# A nanobody against the β-sheet of a Formosa ribosomal subunit interface protein

This site on the ribosomal subunit interface protein from Formosa poses a mixed chemical problem. Its β-strands present hydrophobic leucines and valines among charged glutamates and lysines, along with backbone groups available for hydrogen bonding. A binder has to cover the nonpolar surface without leaving buried polar groups unpaired.

Target sequence, possibly one domain of the protein: MELQFEYVNIPKNNYFEYLAEEHLNPLAKKFPIVIEAKVLFKVENTSVNIDNVCLINLKTKESSIVVEAHETSIEQAIHKTSKSLENELQNTYKNN

Starting nanobody: QGQLVESGGGLVQPGGSLRLSCADAGDNRYITALAWYRQAPGKERELVARIFSGGSTRYADFVKGRFTISRDNAKSTLYLQMNSLKPEDTAMYYCARLDWESLTGPDYVYWGQGTRVTVSA

Modelled complex:
Amino acid sequence: MELQFEYVNIPKNNYFEYLAEEHLNPLAKKFPIVIEAKVLFKVENTSVNIDNVCLINLKTKESSIVVEAHETSIEQAIHKTSKSLENELQNTYKNN
Amino acid sequence: QGQLVESGGGLVQPGGSLRLSCADAGDNRYITALAWYRQAPGKERELVARIFSGGSTRYADFVKGRFTISRDNAKSTLYLQMNSLKPEDTAMYYCARLDWESLTGPDYVYWGQGTRVTVSA
């Protein structure tokens, strides 16, 4: 599956891209309707904490499924968005 | 063609409720998000709430749990349920269609004409 990565307020990180591929490529294999994904990593600095954001636009033959997560790390945001996508794909298309 | 049409605005007392609707006749299969914005007199337009096509929502801090954004995909209609309204919520409310590029900047936002909400005693 082809993945495109974008970064806002955080430098490019090959480990984040690898981790996203490890979560998303299995979804493309399980759900053949999946064509490609755009992934955005964003960091917001607050007065209290760093807000780590992952957004994923998963394009299928029928639609786009866009999810967002805010977590204490980019790794956790990748995991949560990937899980949300899996749940949405299962609810819409089942595991066939 | 993809014109957004808001309705449901009006005059309401403080503490009251309104439900805004946005009819979107366009094809929304490949959109990134739908949103509500507002603009009070003399102020800049600001985000109130948005809902991504995968169901994730985000609210402005001033909402503080008083508003709920939702979408009926079968009717192609976006809603904003507004409860516990305050005078500072007085504004023109706009429905918006957001593409992916709008997440990194304000470009390519498609606006409706707006519906007016007035909260006063």
């Amino acid at each position: 599956m082809e993945l495109q990565f974008e970064y806002v307020n955080i430098p490019k990180n090959n480990y984040f891209e690898y981790l996203a591929e490890e979560h998303l490529n299995p979804l493309a294999k399980k759900f053949p309707i999946v064509i490609e994904a755009k992934v955005l990593f964003k960091v917001e600095n607050t007065s209290v904490n760093i807000d780590n954001v992952c957004l994923i636009n998963l394009k299928t033959k029928e639609s786009s499924i866009v999810v967002e997560a805010h977590e204490t790390s980019i790794e956790q945001a990748i995991h949560k968005t990937s899980k949300s996508l899996e749940n949405e794909l299962q609810n819409t298309y089942k595991n066939n | 063609q993809g014109q957004l049409v808001e309705s449901g605005g009006g005059l309401v007392q403080p503490g009251g409720s309104l439900r805004l609707s946005c009819a979107d006749a366009g094809d929304n299969r490949y959109i990134t998000a739908l949103a509500w914005y507002r603009q009070a007199p003399g102020k800049e337009r600001e985000l109130v709430a948005r809902i991504f096509s995968g169901g994730s929502t985000r609210y402005a801090d001033f909402v503080k749990g008083r508003f709920t954004i939702s979408r009926d995909n079968a009717k192609s209609t976006l809603y904003l349920q507004m409860n516990s309204l305050k005078p500072e919520d007085t504004a023109m409310y706009y429905c918006a269609r957001l593409d992916w590029e709008s997440l990194t900047g304000p470009d390519y936002v498609y606006w409706g004409q707006g519906t007016r909400v007035t909260v006063s005693a």

All structures and outcomes here were computed rather than measured, and real binding may differ. Residues are numbered sequentially along each chain, not by an antibody scheme. Each trial mutated the best design so far, called the parent.

## CDR2 along the target strand

At the start, the binder's CDR2 lay along target residues Ser64 to His70. CDR1 met the adjoining loop, and CDR3 reached across the sheet.

Trial 1 made S56N/S102Q. Seemingly, the variant's predicted affinity was far lower than the parent's. Binder Ser56 had hydrogen-bonded to the backbone of target Glu68, while binder Ser102 had no steady contact. The variant could not be placed reliably, leaving the cause open.

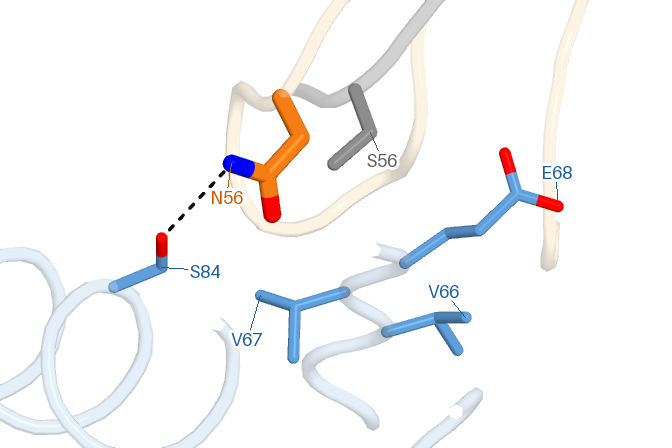
S56N beside target Val66, Val67 and Glu68, with the old side chain gray, the new one orange and target residues blue. These views use one predicted model apiece and draw its polar contacts as dashes; some don't hold up in repeat predictions, and the text doesn't count them.

Trial 2 made S56T/T104W, which I'd call a heavy loser for predicted binding. Binder Ser56 had rested on target Glu68, and binder Thr104 on target Leu40. No convincing complex emerged, perhaps because one or both larger side chains crowded the sheet.

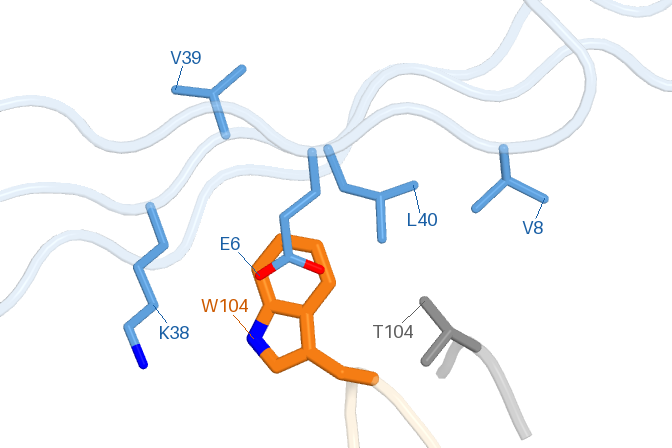
T104W overlaid on the parent's pose, near target Glu6, Lys38 and Leu40.

As for G54N/S56H in trial 3, the binder ended up with far worse predicted binding. Binder Gly54 had paired its backbone with that of target Val66, close to the bond from binder Ser56. The variant's position was uncertain. Glycine permits turns that other residues strain to make, which may have mattered.

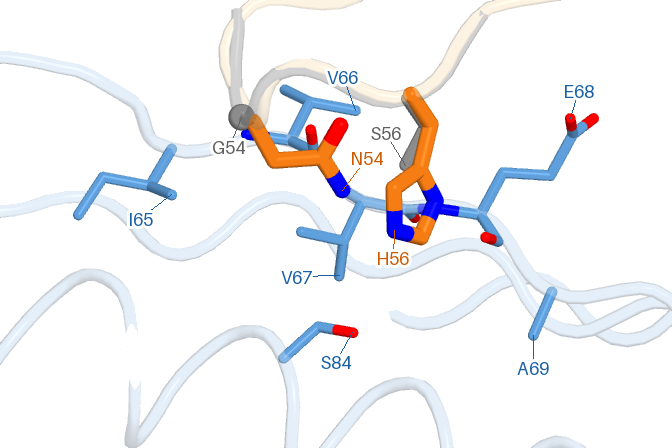
G54N/S56H overlaid on the parent's pose, along target Ile65 to Ala69.

## The patch around target Val66

Trial 4 made T32A/F52L. Its computed affinity was higher, and it became the parent. Binder Ala32 covered target Val66 as threonine had. Binder Leu52 kept the phenylalanine's contacts with target Val66 and Glu68 but traded target Leu55 for Val67. Binder Leu103 took up packing on target Leu55, while binder Ser56 lost its hydrogen bond. Smaller side chains plausibly let the loops settle better, though neither mutation was tested alone.

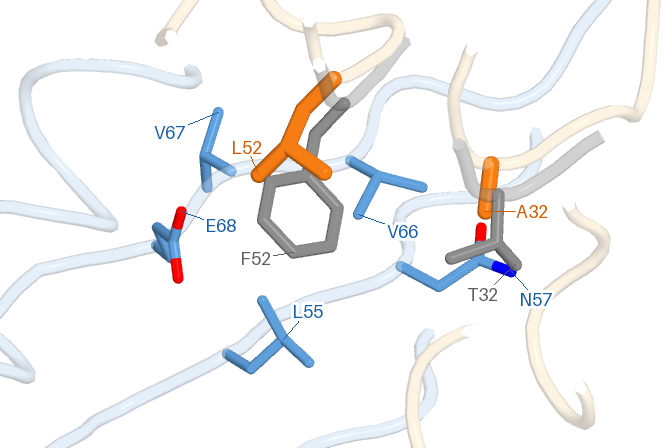
T32A/F52L against target Leu55, Val66, Val67 and Glu68.

I'd call R29S/L52W, trial 5, a loser by a wide margin in modelled binding. Binder Arg29 had leaned on target Ser63 and paired backbones with target Ser64, while binder Leu52 lay against the strand. No dependable pose remained. Tryptophan may have been too bulky, or the arginine may have been missed.

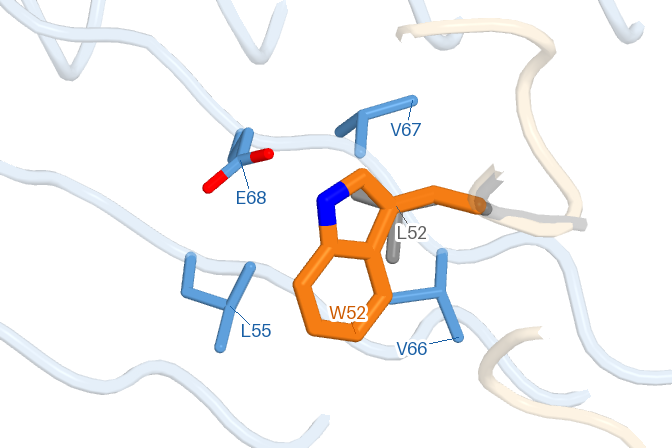
L52W overlaid on the parent's pose, near target Leu55, Val66 and Glu68.

## The flanks: the target's loop and His70

As for Y30F/A32S in trial 6, the binder was expected to bind far worse. Binder Tyr30 had lain on target Lys59, Glu62 and Ser63 and hydrogen-bonded to the backbone of target Lys61. The mutations removed its hydroxyl and added one at binder position 32, previously against the nonpolar target Val66. Without a trustworthy structure, their effects could not be separated.

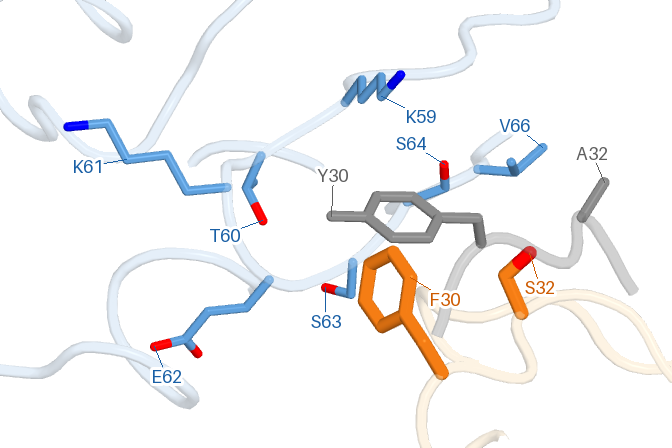
Y30F/A32S overlaid on the parent's pose, beside target Lys59 to Ser64 and Val66.

Trial 7 made S53D/R58Q, and predicted affinity fell steeply. Binder Ser53 had hydrogen-bonded to the target backbone at Ser64 and Val66, and binder Arg58 had engaged target Glu68 and His70. The variant found no clear placement. Aspartate cannot donate a hydrogen bond as serine's hydroxyl does, and both mutations made the binder more negative near target glutamates, so either could have hurt.

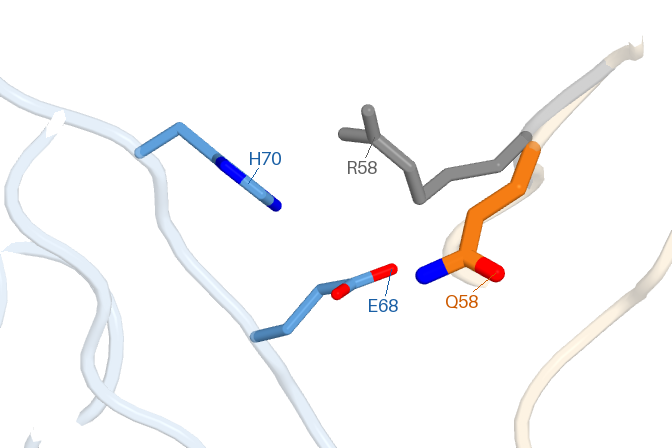
R58Q overlaid on the parent's pose, beside target Glu68 and His70.

I'd call Y30F/R58K, trial 8, neutral for predicted binding, and the parent stayed. Binder Phe30 kept the loop packing without tyrosine's hydrogen bond. Binder Lys58 lost target His70 and only grazed target Glu68. Neither lost hydrogen bond appeared essential, which cast suspicion on A32S in trial 6.

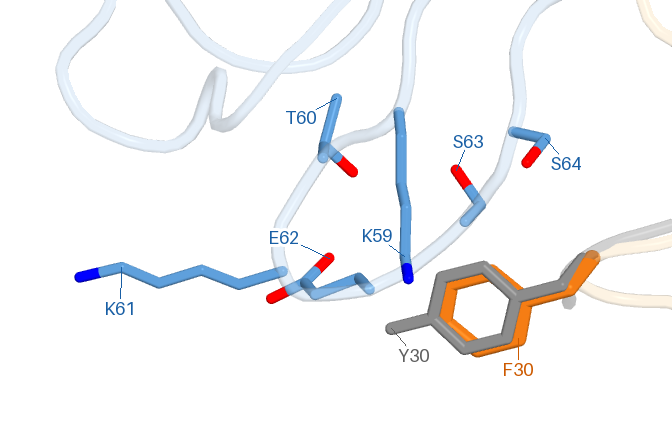
Y30F against target Lys59, Lys61, Glu62 and Ser63.

As for Y30E/G55F in trial 9, modelled binding ended up far worse. Binder Glu30 lost its hold on the loop, and binder Arg29 its backbone bond to target Ser64. Binder Gly55 had only brushed target Val66, whereas phenylalanine reached target Glu88. Binder Ser56 gained target Val67 and regained its hydrogen bond. These gains apparently did not offset releasing CDR1, whose new carboxylate may have been repelled by target Glu62.

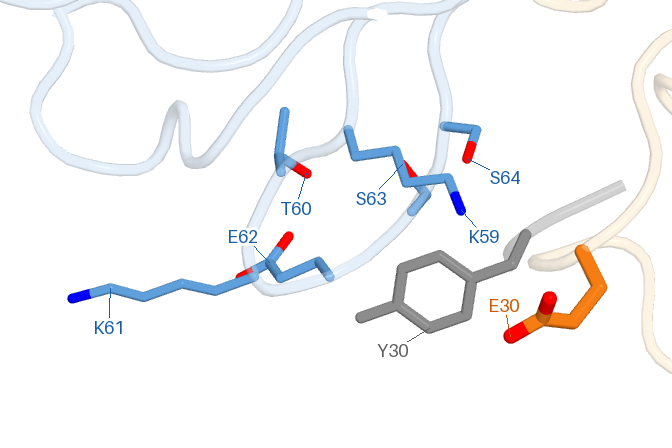
Y30E near target Lys59, Glu62 and Ser63.

## Target Glu68 and the face of the sheet

Trial 10 made S56N/Y108E. Seemingly, its predicted affinity was higher, and it became the parent. Where binder Ser56 had hardly reached target Glu68, the longer asparagine lay against it and hydrogen-bonded to its backbone. Binder position 108 had no steady contact before or after. The restored bond is a plausible explanation, although S56N was also in trial 1, so its partner mutation or background evidently mattered.

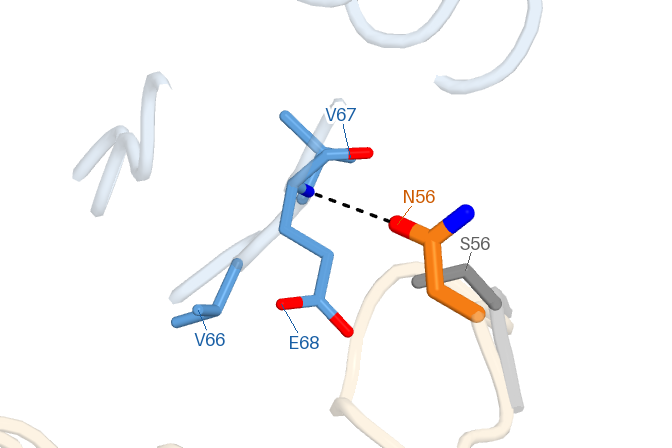
S56N beside target Val66, Val67 and Glu68.

I'd call L52F/N56S, trial 11, a loser for computed binding. Binder Phe52 touched target Leu55 instead of Val67, and binder Ser56 kept the hydrogen bond but not asparagine's packing. The parent's salt bridge from binder Glu101 to target Lys38 also disappeared, suggesting that CDR2's fit influenced CDR3.

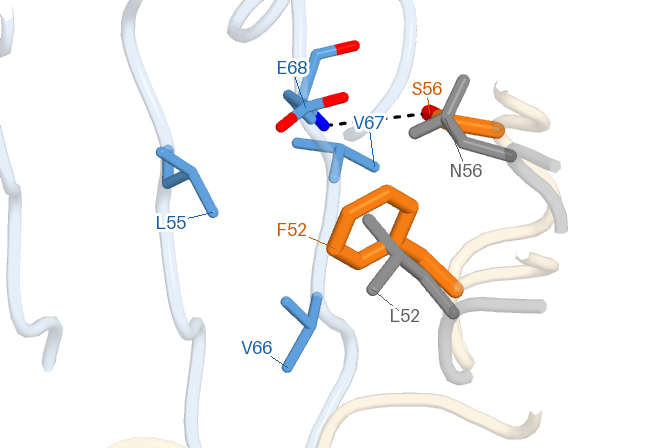
L52F/N56S against target Leu55, Val66, Val67 and Glu68.

As for G54N/W100V in trial 12, the binder was predicted to bind far worse. Binder Trp100 had spanned target Lys38, Leu40, Leu55, Ile56, Asn57 and Val66 and hydrogen-bonded to target Glu6. Valine could hardly replace that reach, but binder Gly54 was lost too, and no credible pose was available to apportion blame.

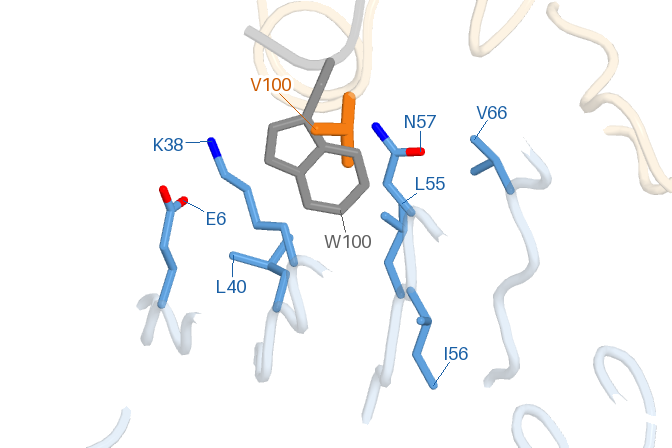
W100V among target Glu6, Lys38, Leu40, Leu55 and Asn57.

Trial 13 made A32T/N56S, and its expected affinity was far below the parent's. Binder Thr32 still met target Val66, and binder Ser56 kept only its hydrogen bond. Elsewhere, binder Arg29, Trp100 and Glu101 lost their contacts with target Ser63, Val66 and Lys38, respectively. Branched threonine may have propped the loops away from the sheet.

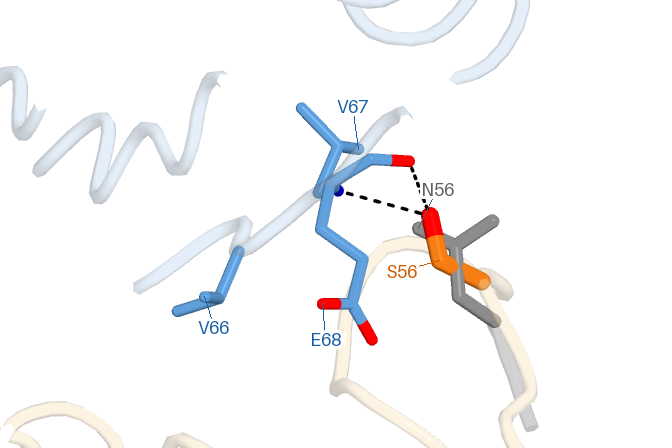
N56S beside target Val66, Val67 and Glu68.

I'd call A32T/R58T, trial 14, a heavy loser for predicted binding. Binder Thr58 hydrogen-bonded to target Glu68 but gave up target His70. Binder Thr32 again touched target Val66, and the same outlying contacts vanished as in trial 13, pointing to the shared A32T as their likely cause.

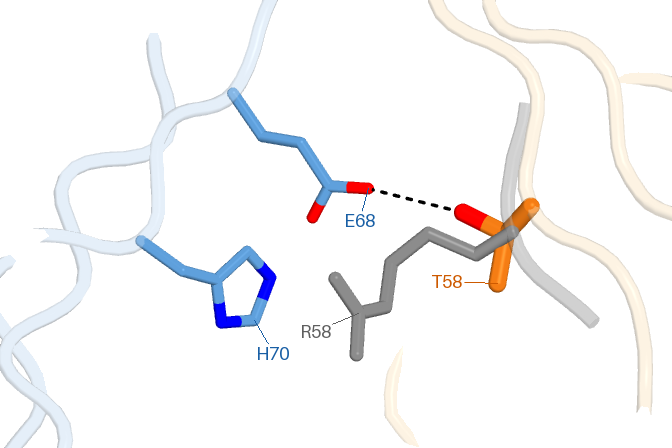
R58T beside target Glu68 and His70.

As for A32I/R50Y in trial 15, computed binding ended up far worse. The mutations added bulk where binder Ala32 had met target Val66 and removed binder Arg50's salt bridge to target Glu68. Either might explain why no well-defined complex was predicted.

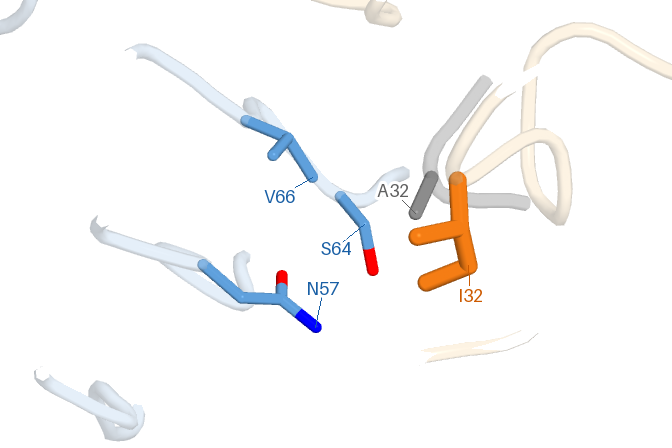
A32I near target Asn57, Ser64 and Val66.

Trial 16 made L52Y/N56L, and modelled affinity was far lower. Binder Tyr52 hydrogen-bonded to target Glu68 but lost target Val67. Binder Leu56, lacking asparagine's amide, only skimmed that glutamate, whose salt bridge passed from binder Arg50 to Arg58. The new polar contacts seemed poor substitutes for the old arrangement.

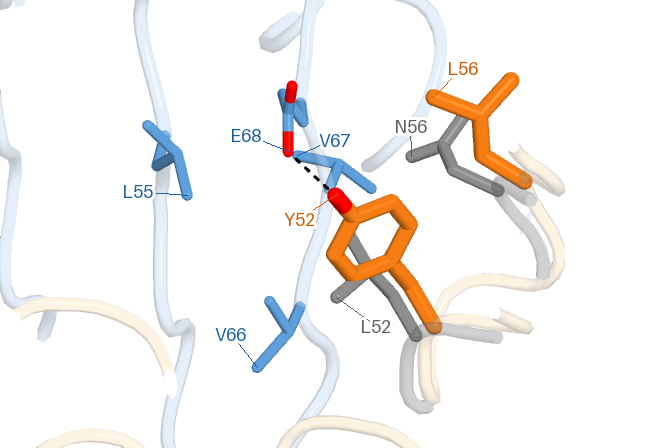
L52Y/N56L against target Val66, Val67 and Glu68.

I'd call L52K/W100Y, trial 17, a loser by a long way in expected binding. Lysine brought charge to where binder Leu52 had covered target valines, and tyrosine offered the sheet a smaller ring than binder Trp100. Both are plausible costs, but the variant's pose was too uncertain to confirm them.

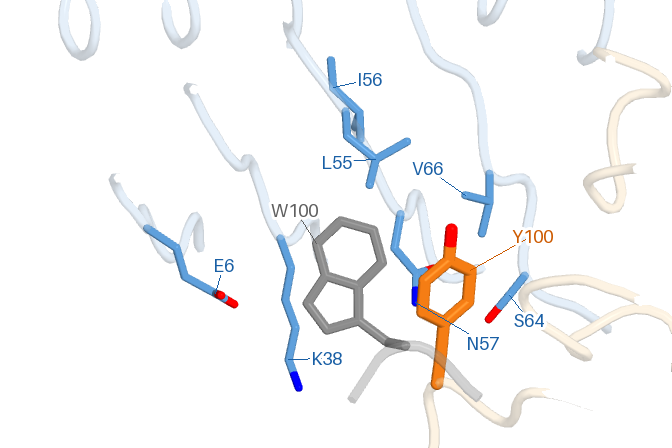
W100Y overlaid on the parent's pose, among target Glu6, Lys38, Leu55 and Asn57.

## CDR1, CDR3 and the hydrophobic patch

As for Y30F/V109P in trial 18, the binder ended up with better predicted binding and became the parent. Binder Phe30 stayed on target Lys59, Glu62 and Ser63 while giving up the bond to target Lys61. Binder position 109 had no steady contact in either form, so the contacts do not explain the gain. Proline may have stiffened CDR3 helpfully.

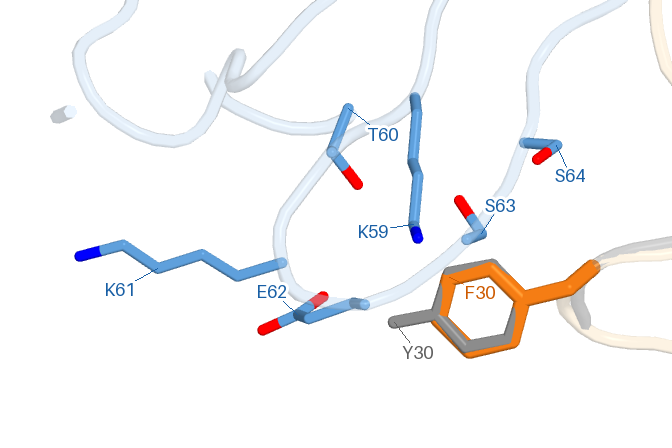
Y30F against target Lys59, Lys61, Glu62 and Ser63.

Trial 19 made L52W/L103E. Seemingly, its predicted affinity was far lower. Binder Leu52 had covered target Val66 to Glu68, and binder Leu103 target Leu55. As with L52W in trial 5, no reliable pose emerged. Crowding is a possible cause, as is placing a carboxylate against leucine.

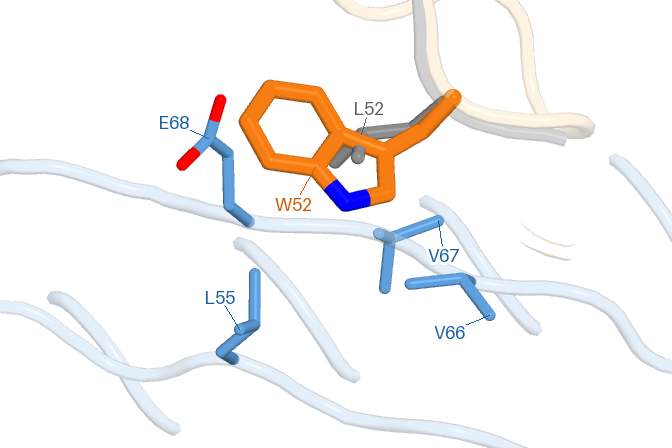
L52W overlaid on the parent's pose, near target Leu55, Val66 and Glu68.

## The whole interface

The best design came from trial 18. It carried Y30F/T32A/F52L/S56N/Y108E/V109P and was predicted to bind far better than the start, with a confidently modelled interface.

Final sequence: QGQLVESGGGLVQPGGSLRLSCADAGDNRFIAALAWYRQAPGKERELVARILSGGNTRYADFVKGRFTISRDNAKSTLYLQMNSLKPEDTAMYYCARLDWESLTGPDEPYWGQGTRVTVSA

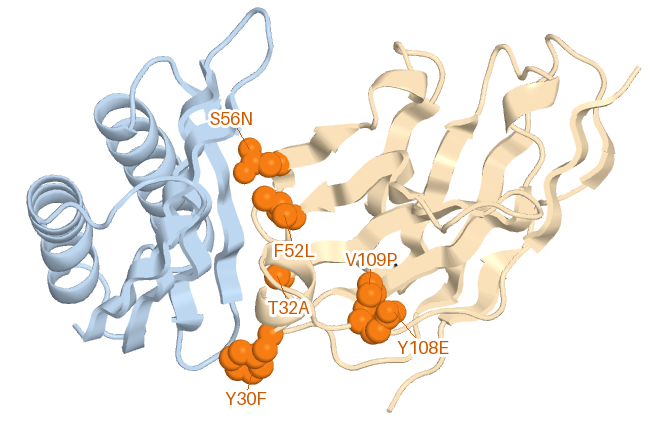
The final complex, with the target pale blue, the binder pale orange and side chains that differ from the start as orange spheres.

The predictions favored a binder that followed the target backbone from Ser64 to Glu68, hydrogen-bonding through its own Arg29, Ser53, Gly54 and Asn56. Over target Val66 they favored compact nonpolar side chains, the binder's Ala32 and Leu52. Binder Trp100 supplied broad aromatic coverage of the sheet, supported by its neighbors Leu103 and Thr104. Binder Arg50 and Glu101 paired with target Glu68 and Lys38, respectively. The target loop suited an aromatic ring at binder position 30, with no need for a hydroxyl, and binder position 58 accepted arginine or lysine.

The predictions disfavored binders with anything larger than alanine at 32, aromatic or charged residues at 52, acids at 30, 53 or 103, or replacements for Gly54 or Trp100. Every mutation was tried as part of a pair, so these preferences remain inferences, strongest where several trials agreed, as at binder positions 32 and 52.